The target is a DinB-like domain-containing protein from Bacillaceae.

Target sequence: MTKEMILSLFDRRFQEMDAIQGLTAEQASWQPSKEGYSIWQIVNHLIFWNSRMLNQFQGKAQSETNVDNNATFEMPEETSDAVWQKTIEQIYSVFREMQETVSQLDDSRFDEPAGDERTPLKVVLGEDIVMHDSYHIGQILYIRKLQGITR

Starting minibinder: SFLERLAEMTVAERALFGFLLARVGDAPGFDIKFHELFNSKDFLRKVLKKADKIVEFLRKDDPEITDEMVEQVKKVIKEKIGE

Folding the sequences together gives this model.
Amino acid sequence: MTKEMILSLFDRRFQEMDAIQGLTAEQASWQPSKEGYSIWQIVNHLIFWNSRMLNQFQGKAQSETNVDNNATFEMPEETSDAVWQKTIEQIYSVFREMQETVSQLDDSRFDEPAGDERTPLKVVLGEDIVMHDSYHIGQILYIRKLQGITR
Amino acid sequence: SFLERLAEMTVAERALFGFLLARVGDAPGFDIKFHELFNSKDFLRKVLKKADKIVEFLRKDDPEITDEMVEQVKKVIKEKIGE
Repeated sequence: MTKEMILSLFDRRFQEMDAIQGLTAEQASWQPSKEGYSIWQIVNHLIFWNSRMLNQFQGKAQSETNVDNNATFEMPEETSDAVWQKTIEQIYSVFREMQETVSQLDDSRFDEPAGDERTPLKVVLGEDIVMHDSYHIGQILYIRKLQGITR
Repeated sequence: SFLERLAEMTVAERALFGFLLARVGDAPGFDIKFHELFNSKDFLRKVLKKADKIVEFLRKDDPEITDEMVEQVKKVIKEKIGE
């Protein structure tokens, strides 16, 4: 029941992320202002945080204990269409691997603390991560509108 | 529960929810982690307050956004606040 709800929420992320499909590297690189992030920067931010959560599930060491959130909105050195396509592949790949990892958890795990903090894992997965993704996809949708991109 | 309310949302309703959060949370000079925003009752109340105006703007280009979708998103936000 709880696992099935979380997996359903995770599955919908794939459909929401369709907002980046068909964009060119130029469209993804476009910044709405000096202070605003491009779509590409937002996608890299999502890759970073989803990968960090995935590493925790897999027992991998984190490279940093204190992350500068602003630094996660990276632009790659090369901003070609080929590199943009690889970025698209990366976000879908990490979403897929998160789906697979969550599907393998015991049902009882979701009511337990996610980690050192007291927040239950079901809240971290179903509310924090899922809605963090939806929030940033909302930013992507707005940047698309500012560029006049329909579809 | 809030999780159950989220799970009941359609993809379109969740996209609308994300858009509303982004439009209110993405104010100029605002650089705050999402976790802090989503757990702020003041922020979520601002989202509720601004929702109709943001939706009015959206509907110009997205006429498929229905009153039912907007009310569902508001209901989910109110549940997160505990109202």

Nothing here was measured in a lab: the structures are predicted, and each outcome reflects how the prediction rates the interface.

## R23W

In the binder's second helix, R23 rests against the target's Y142. Would a tryptophan suit that aromatic neighbour? The mutant ranks worse, so the starting sequence remains the working design. W23 still meets Y142, which suggests that arginine's charge or shape matters beyond simple contact.

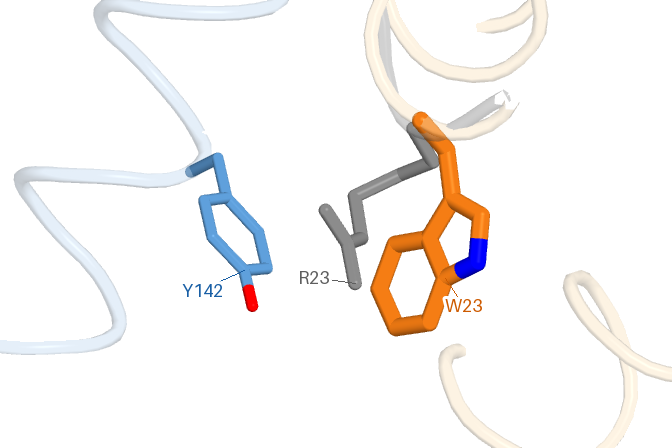
R23W beside the target's Y142, with the old side chain in gray, the new one in orange and the target in blue. These views use one predicted model apiece and draw its polar contacts as dashes; only those that persist from model to model count as bonds in the text.

## F17K

F17, on the same helix, lies against the target's M131. Can lysine take its place? F17K ranks far worse and is dropped. The prediction cannot place this binder with confidence, plausibly because a charge is costly to bury against a nonpolar methionine.

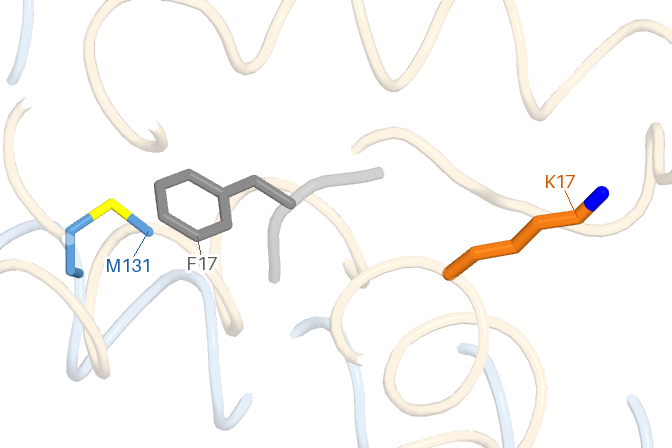
F17K laid onto the earlier design's pose, next to the target's M131.

## F19Y

What does adding a hydroxyl do at the binder's F19, whose ring meets the target's G138, L141, Y142 and K145? The mutant ranks better, and F19Y joins the working design. Tyrosine touches the same residues, so the contacts don't explain the gain. Its polar tip may suit a partly exposed site.

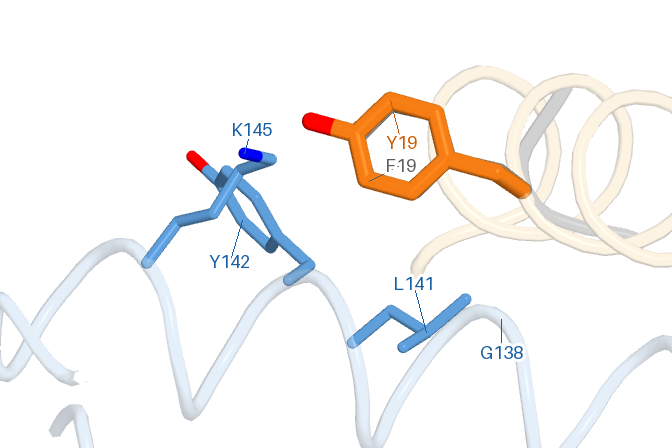
F19Y with the target's G138, L141, Y142 and K145.

## Y19Q

Could glutamine, polar but ringless, cover the patch that Y19 now occupies? It ranks worse, and tyrosine stays. Of that target patch, Q19 reaches only L141, while the binder's D62 moves its salt bridge from the target's K145 to R151. A broad ring probably covers this surface more fully.

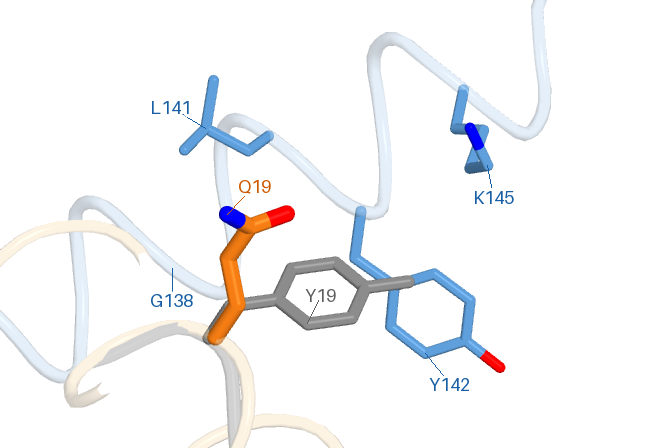
Y19Q with the target's G138, L141, Y142 and K145.

## K80E

K80, in the binder's fifth helix, forms a salt bridge with the target's E127. What happens when its charge is reversed? The result ranks far worse and is set aside. E80 has no stable partner on the target, and the binder shifts position. Replacing an attraction with a repulsion is the likely cause.

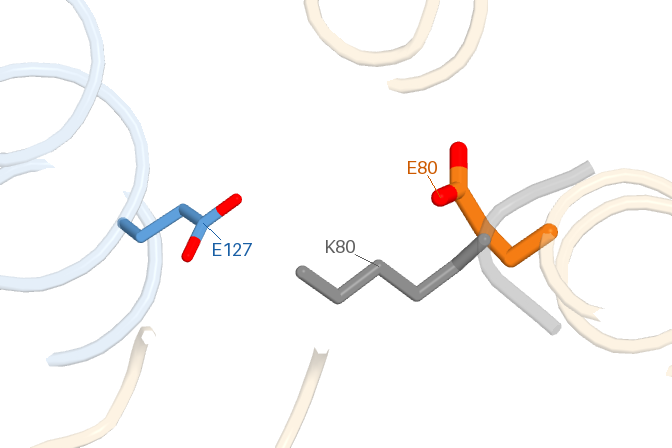
K80E near the target's E127.

## F30L

The binder's loop residue F30 only grazes the target's N70. Does a smaller hydrophobic side chain make a difference? The ranking hardly moves, and the working design is unchanged. L30 makes no consistent target contact, so the ring seems to have contributed little.

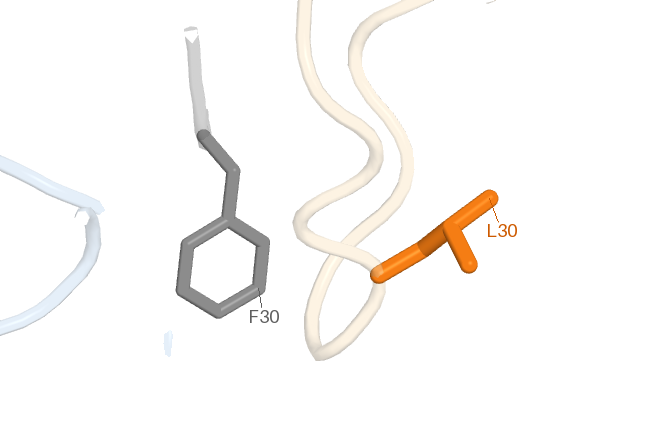
F30L, with the old binder laid onto the new pose.

## G29V

Next door, G29 just brushes the target's Y37. How does the loop respond to a branched valine? This mutant ranks about level and is not adopted. V29 skims the target's N70 instead, apparently finding room but little to hold.

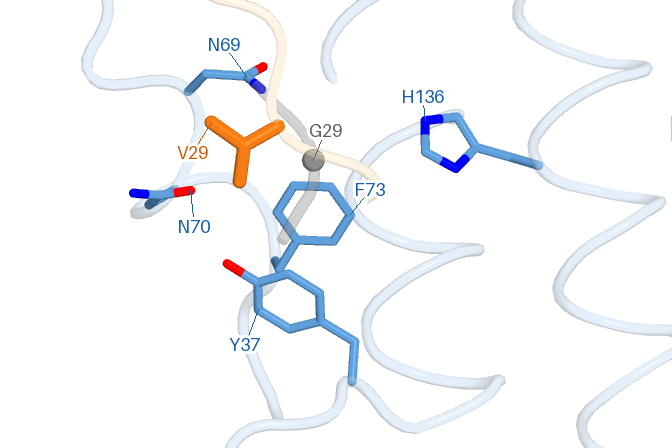
G29V with nearby target residues, including Y37, N69 and N70.

## F17M

Can methionine stand in for the F17 ring against the target's M131? The two rank about the same, and F17 is kept. M17 preserves the contact. Taken with the lysine mutant, this suggests that the position needs a nonpolar side chain, though not necessarily an aromatic one.

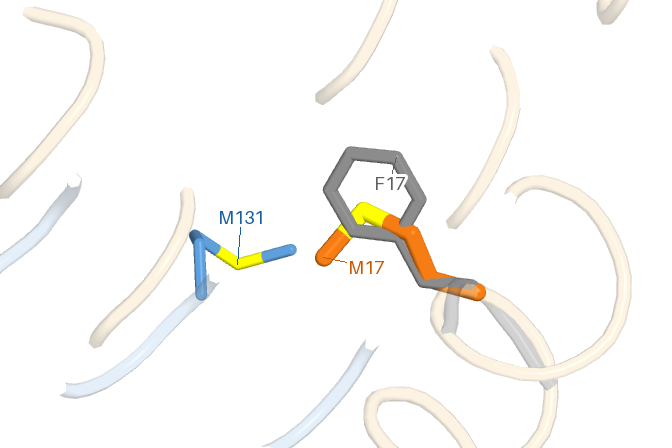
F17M beside the target's M131.

## A7K

In the binder's first helix, A7 nestles against the target's M5 and L9 and makes a backbone hydrogen bond to its R12. What would a long, charged lysine do here? It ranks far worse, so alanine stays. K7 retains the hydrogen bond but trades M5 and L9 for the target's S8. Lysine is probably too large and polar for this spot, and R12 may repel it.

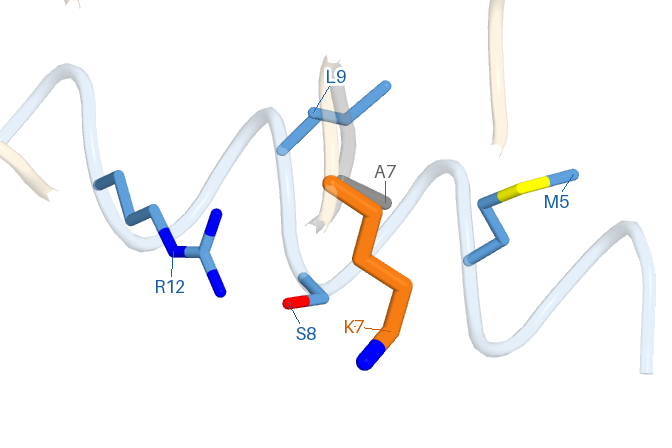
A7K among the target's M5, S8, L9 and R12.

## F38M

F38, in the binder's third helix, also leans on the target's M131. Does methionine serve at this position? F38M ranks far worse and is discarded. M38 still touches M131, and although the binder's R14 loses contact with the target's S134, that also happens with the neutral F17M. The contacts leave the drop unexplained, but the ring's bulk and rigidity may matter.

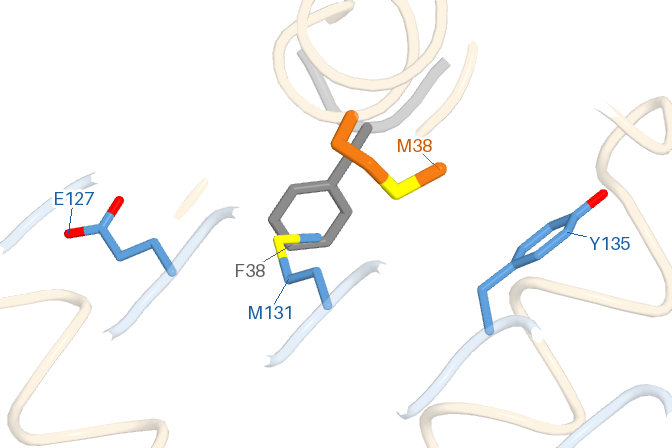
F38M with the target's E127, M131 and Y135.

## K80Y

Could tyrosine, an uncharged hydrogen bond donor, replace K80 in its pairing with the target's E127? The mutant ranks far worse, leaving lysine in place. Y80 does form a hydrogen bond to E127, but the salt bridge is gone, as are some contacts made by the binder's L3 and R14. Both substitutions here point to a need for positive charge.

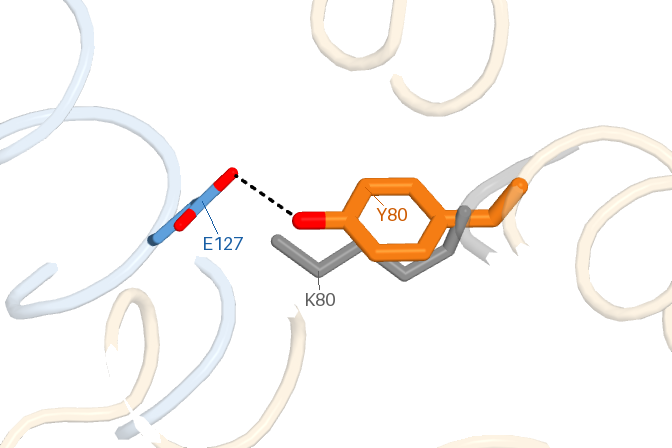
K80Y beside the target's E127.

## D61G

D61, in the binder's fourth helix, makes only glancing contact with the target's K145. What if its side chain is removed? D61G ranks far worse and is not kept. G61 remains marginally in touch with K145, while contacts change at the binder's L3 and L6. Glycine may loosen the helix, or the lost charge may have attracted K145 from a distance.

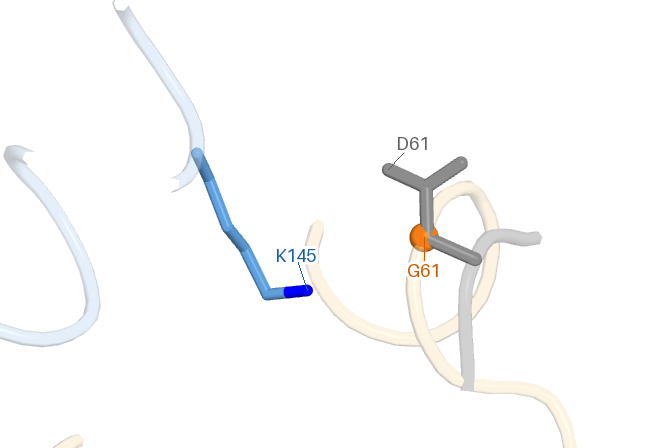
D61G near the target's K145.

## F30E

Back in the loop, how does glutamate fare in place of F30, at the edge of contact with the target's N70? It ranks better, and the working design now carries F30E alongside F19Y. E30 still only grazes N70, but the binder's P28 gains contact with the target's E35, and its R14 with the target's R12. Since leucine changes little, a charged, water-friendly residue may help indirectly by letting the loop settle differently.

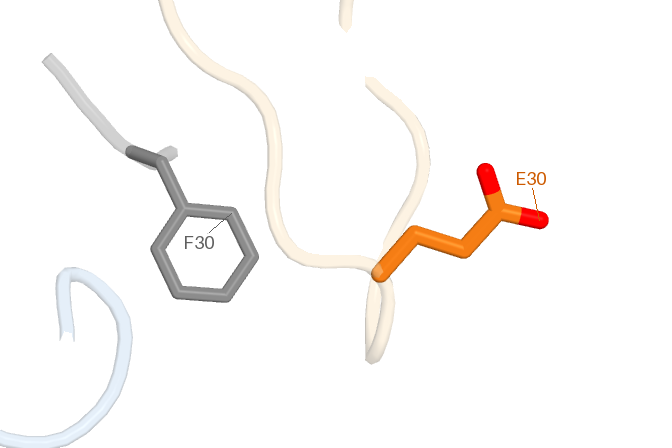
F30E, with the old binder laid onto the new pose.

## E4Q

E4, in the binder's first helix, sits against the target's M5. Does its charge matter? With glutamine the ranking is essentially unchanged, so E4 remains. Q4 touches M5 too, as might be expected if the contact relies on the carbon stem that both side chains share.

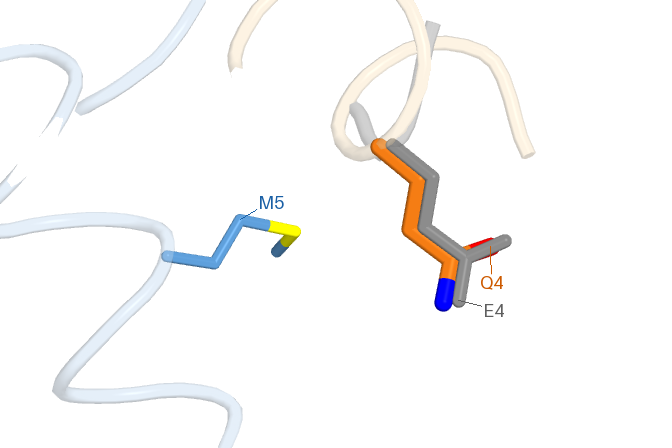
E4Q beside the target's M5.

## R23K

Is lysine, with the same charge, equivalent to R23 against the target's Y142? The substitution ranks worse, and arginine is retained. K23 still reaches Y142, though the binder's R14 loses contact with the target's R12. Neither a ring nor a charge alone matches arginine, perhaps because its tip is both flat and positive.

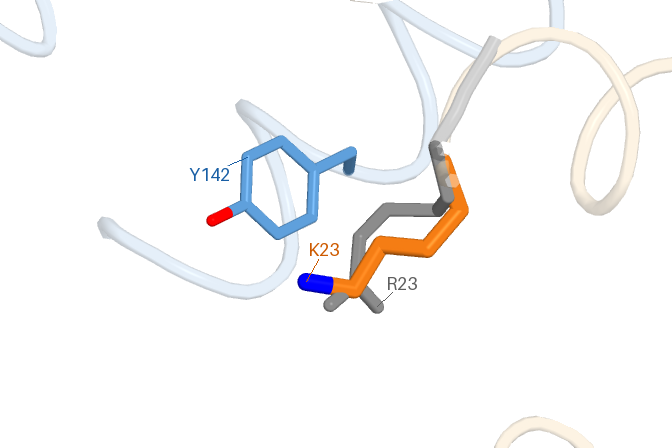
R23K beside the target's Y142.

## R14H

R14, in the binder's second helix, touches the target's L9, R12, E16 and V130, with a salt bridge to E16 and a hydrogen bond to the L9 backbone. What follows from swapping in histidine? The mutant ranks about the same and is not carried forward. H14 forms hydrogen bonds to the target's E16 and S134 and lies against M131, which may offset what is lost.

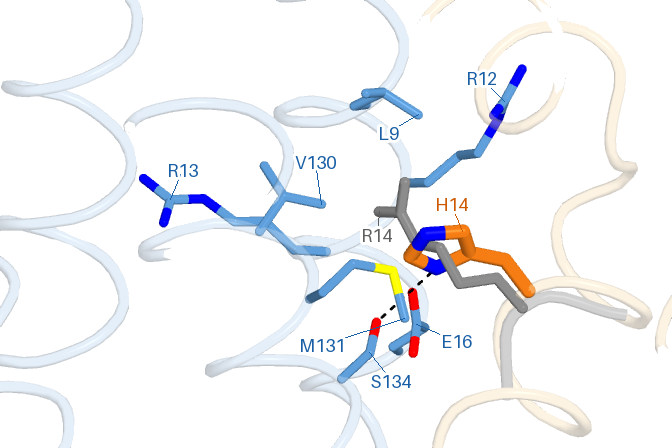
R14H among target residues including L9, E16, M131 and S134.

## What the predictions favor

The best design overall carries F19Y and F30E. It ranks better than the start, and its interface is predicted with confidence.

Final sequence: SFLERLAEMTVAERALFGYLLARVGDAPGEDIKFHELFNSKDFLRKVLKKADKIVEFLRKDDPEITDEMVEQVKKVIKEKIGE

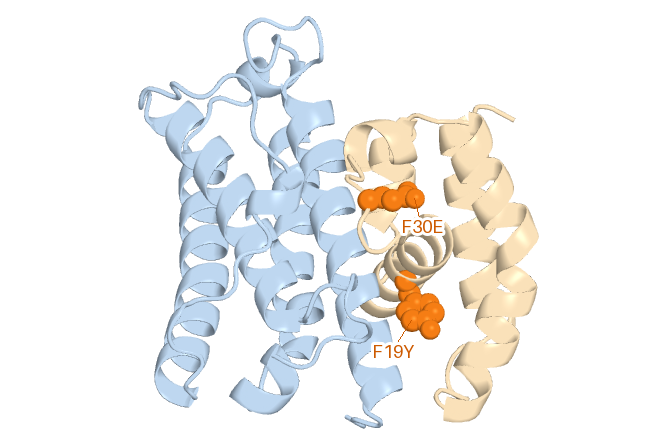
The final complex, with the target in pale blue, the binder in pale orange and the changed side chains as orange spheres.

The predictions favor nonpolar cover for the target's M131, supplied by the binder's L6, F17, F34 and F38. Position 17 accepts methionine but not lysine, while position 38 strongly prefers phenylalanine to methionine. Around the target's Y142, they favor a ring at binder position 19, preferably tyrosine, and arginine at 23. They also favor lysine at 80, opposite the target's E127, and a small alanine at 7, against its M5 and L9.

There is more freedom at binder positions 4, 14 and 29, and glutamate ranks above the hydrophobic residues tried at 30. The changes to avoid are lysine at 7 or 17, loss of the ring at 19 or 38, loss of the positive charge at 80, and glycine at 61, however peripheral that position looks.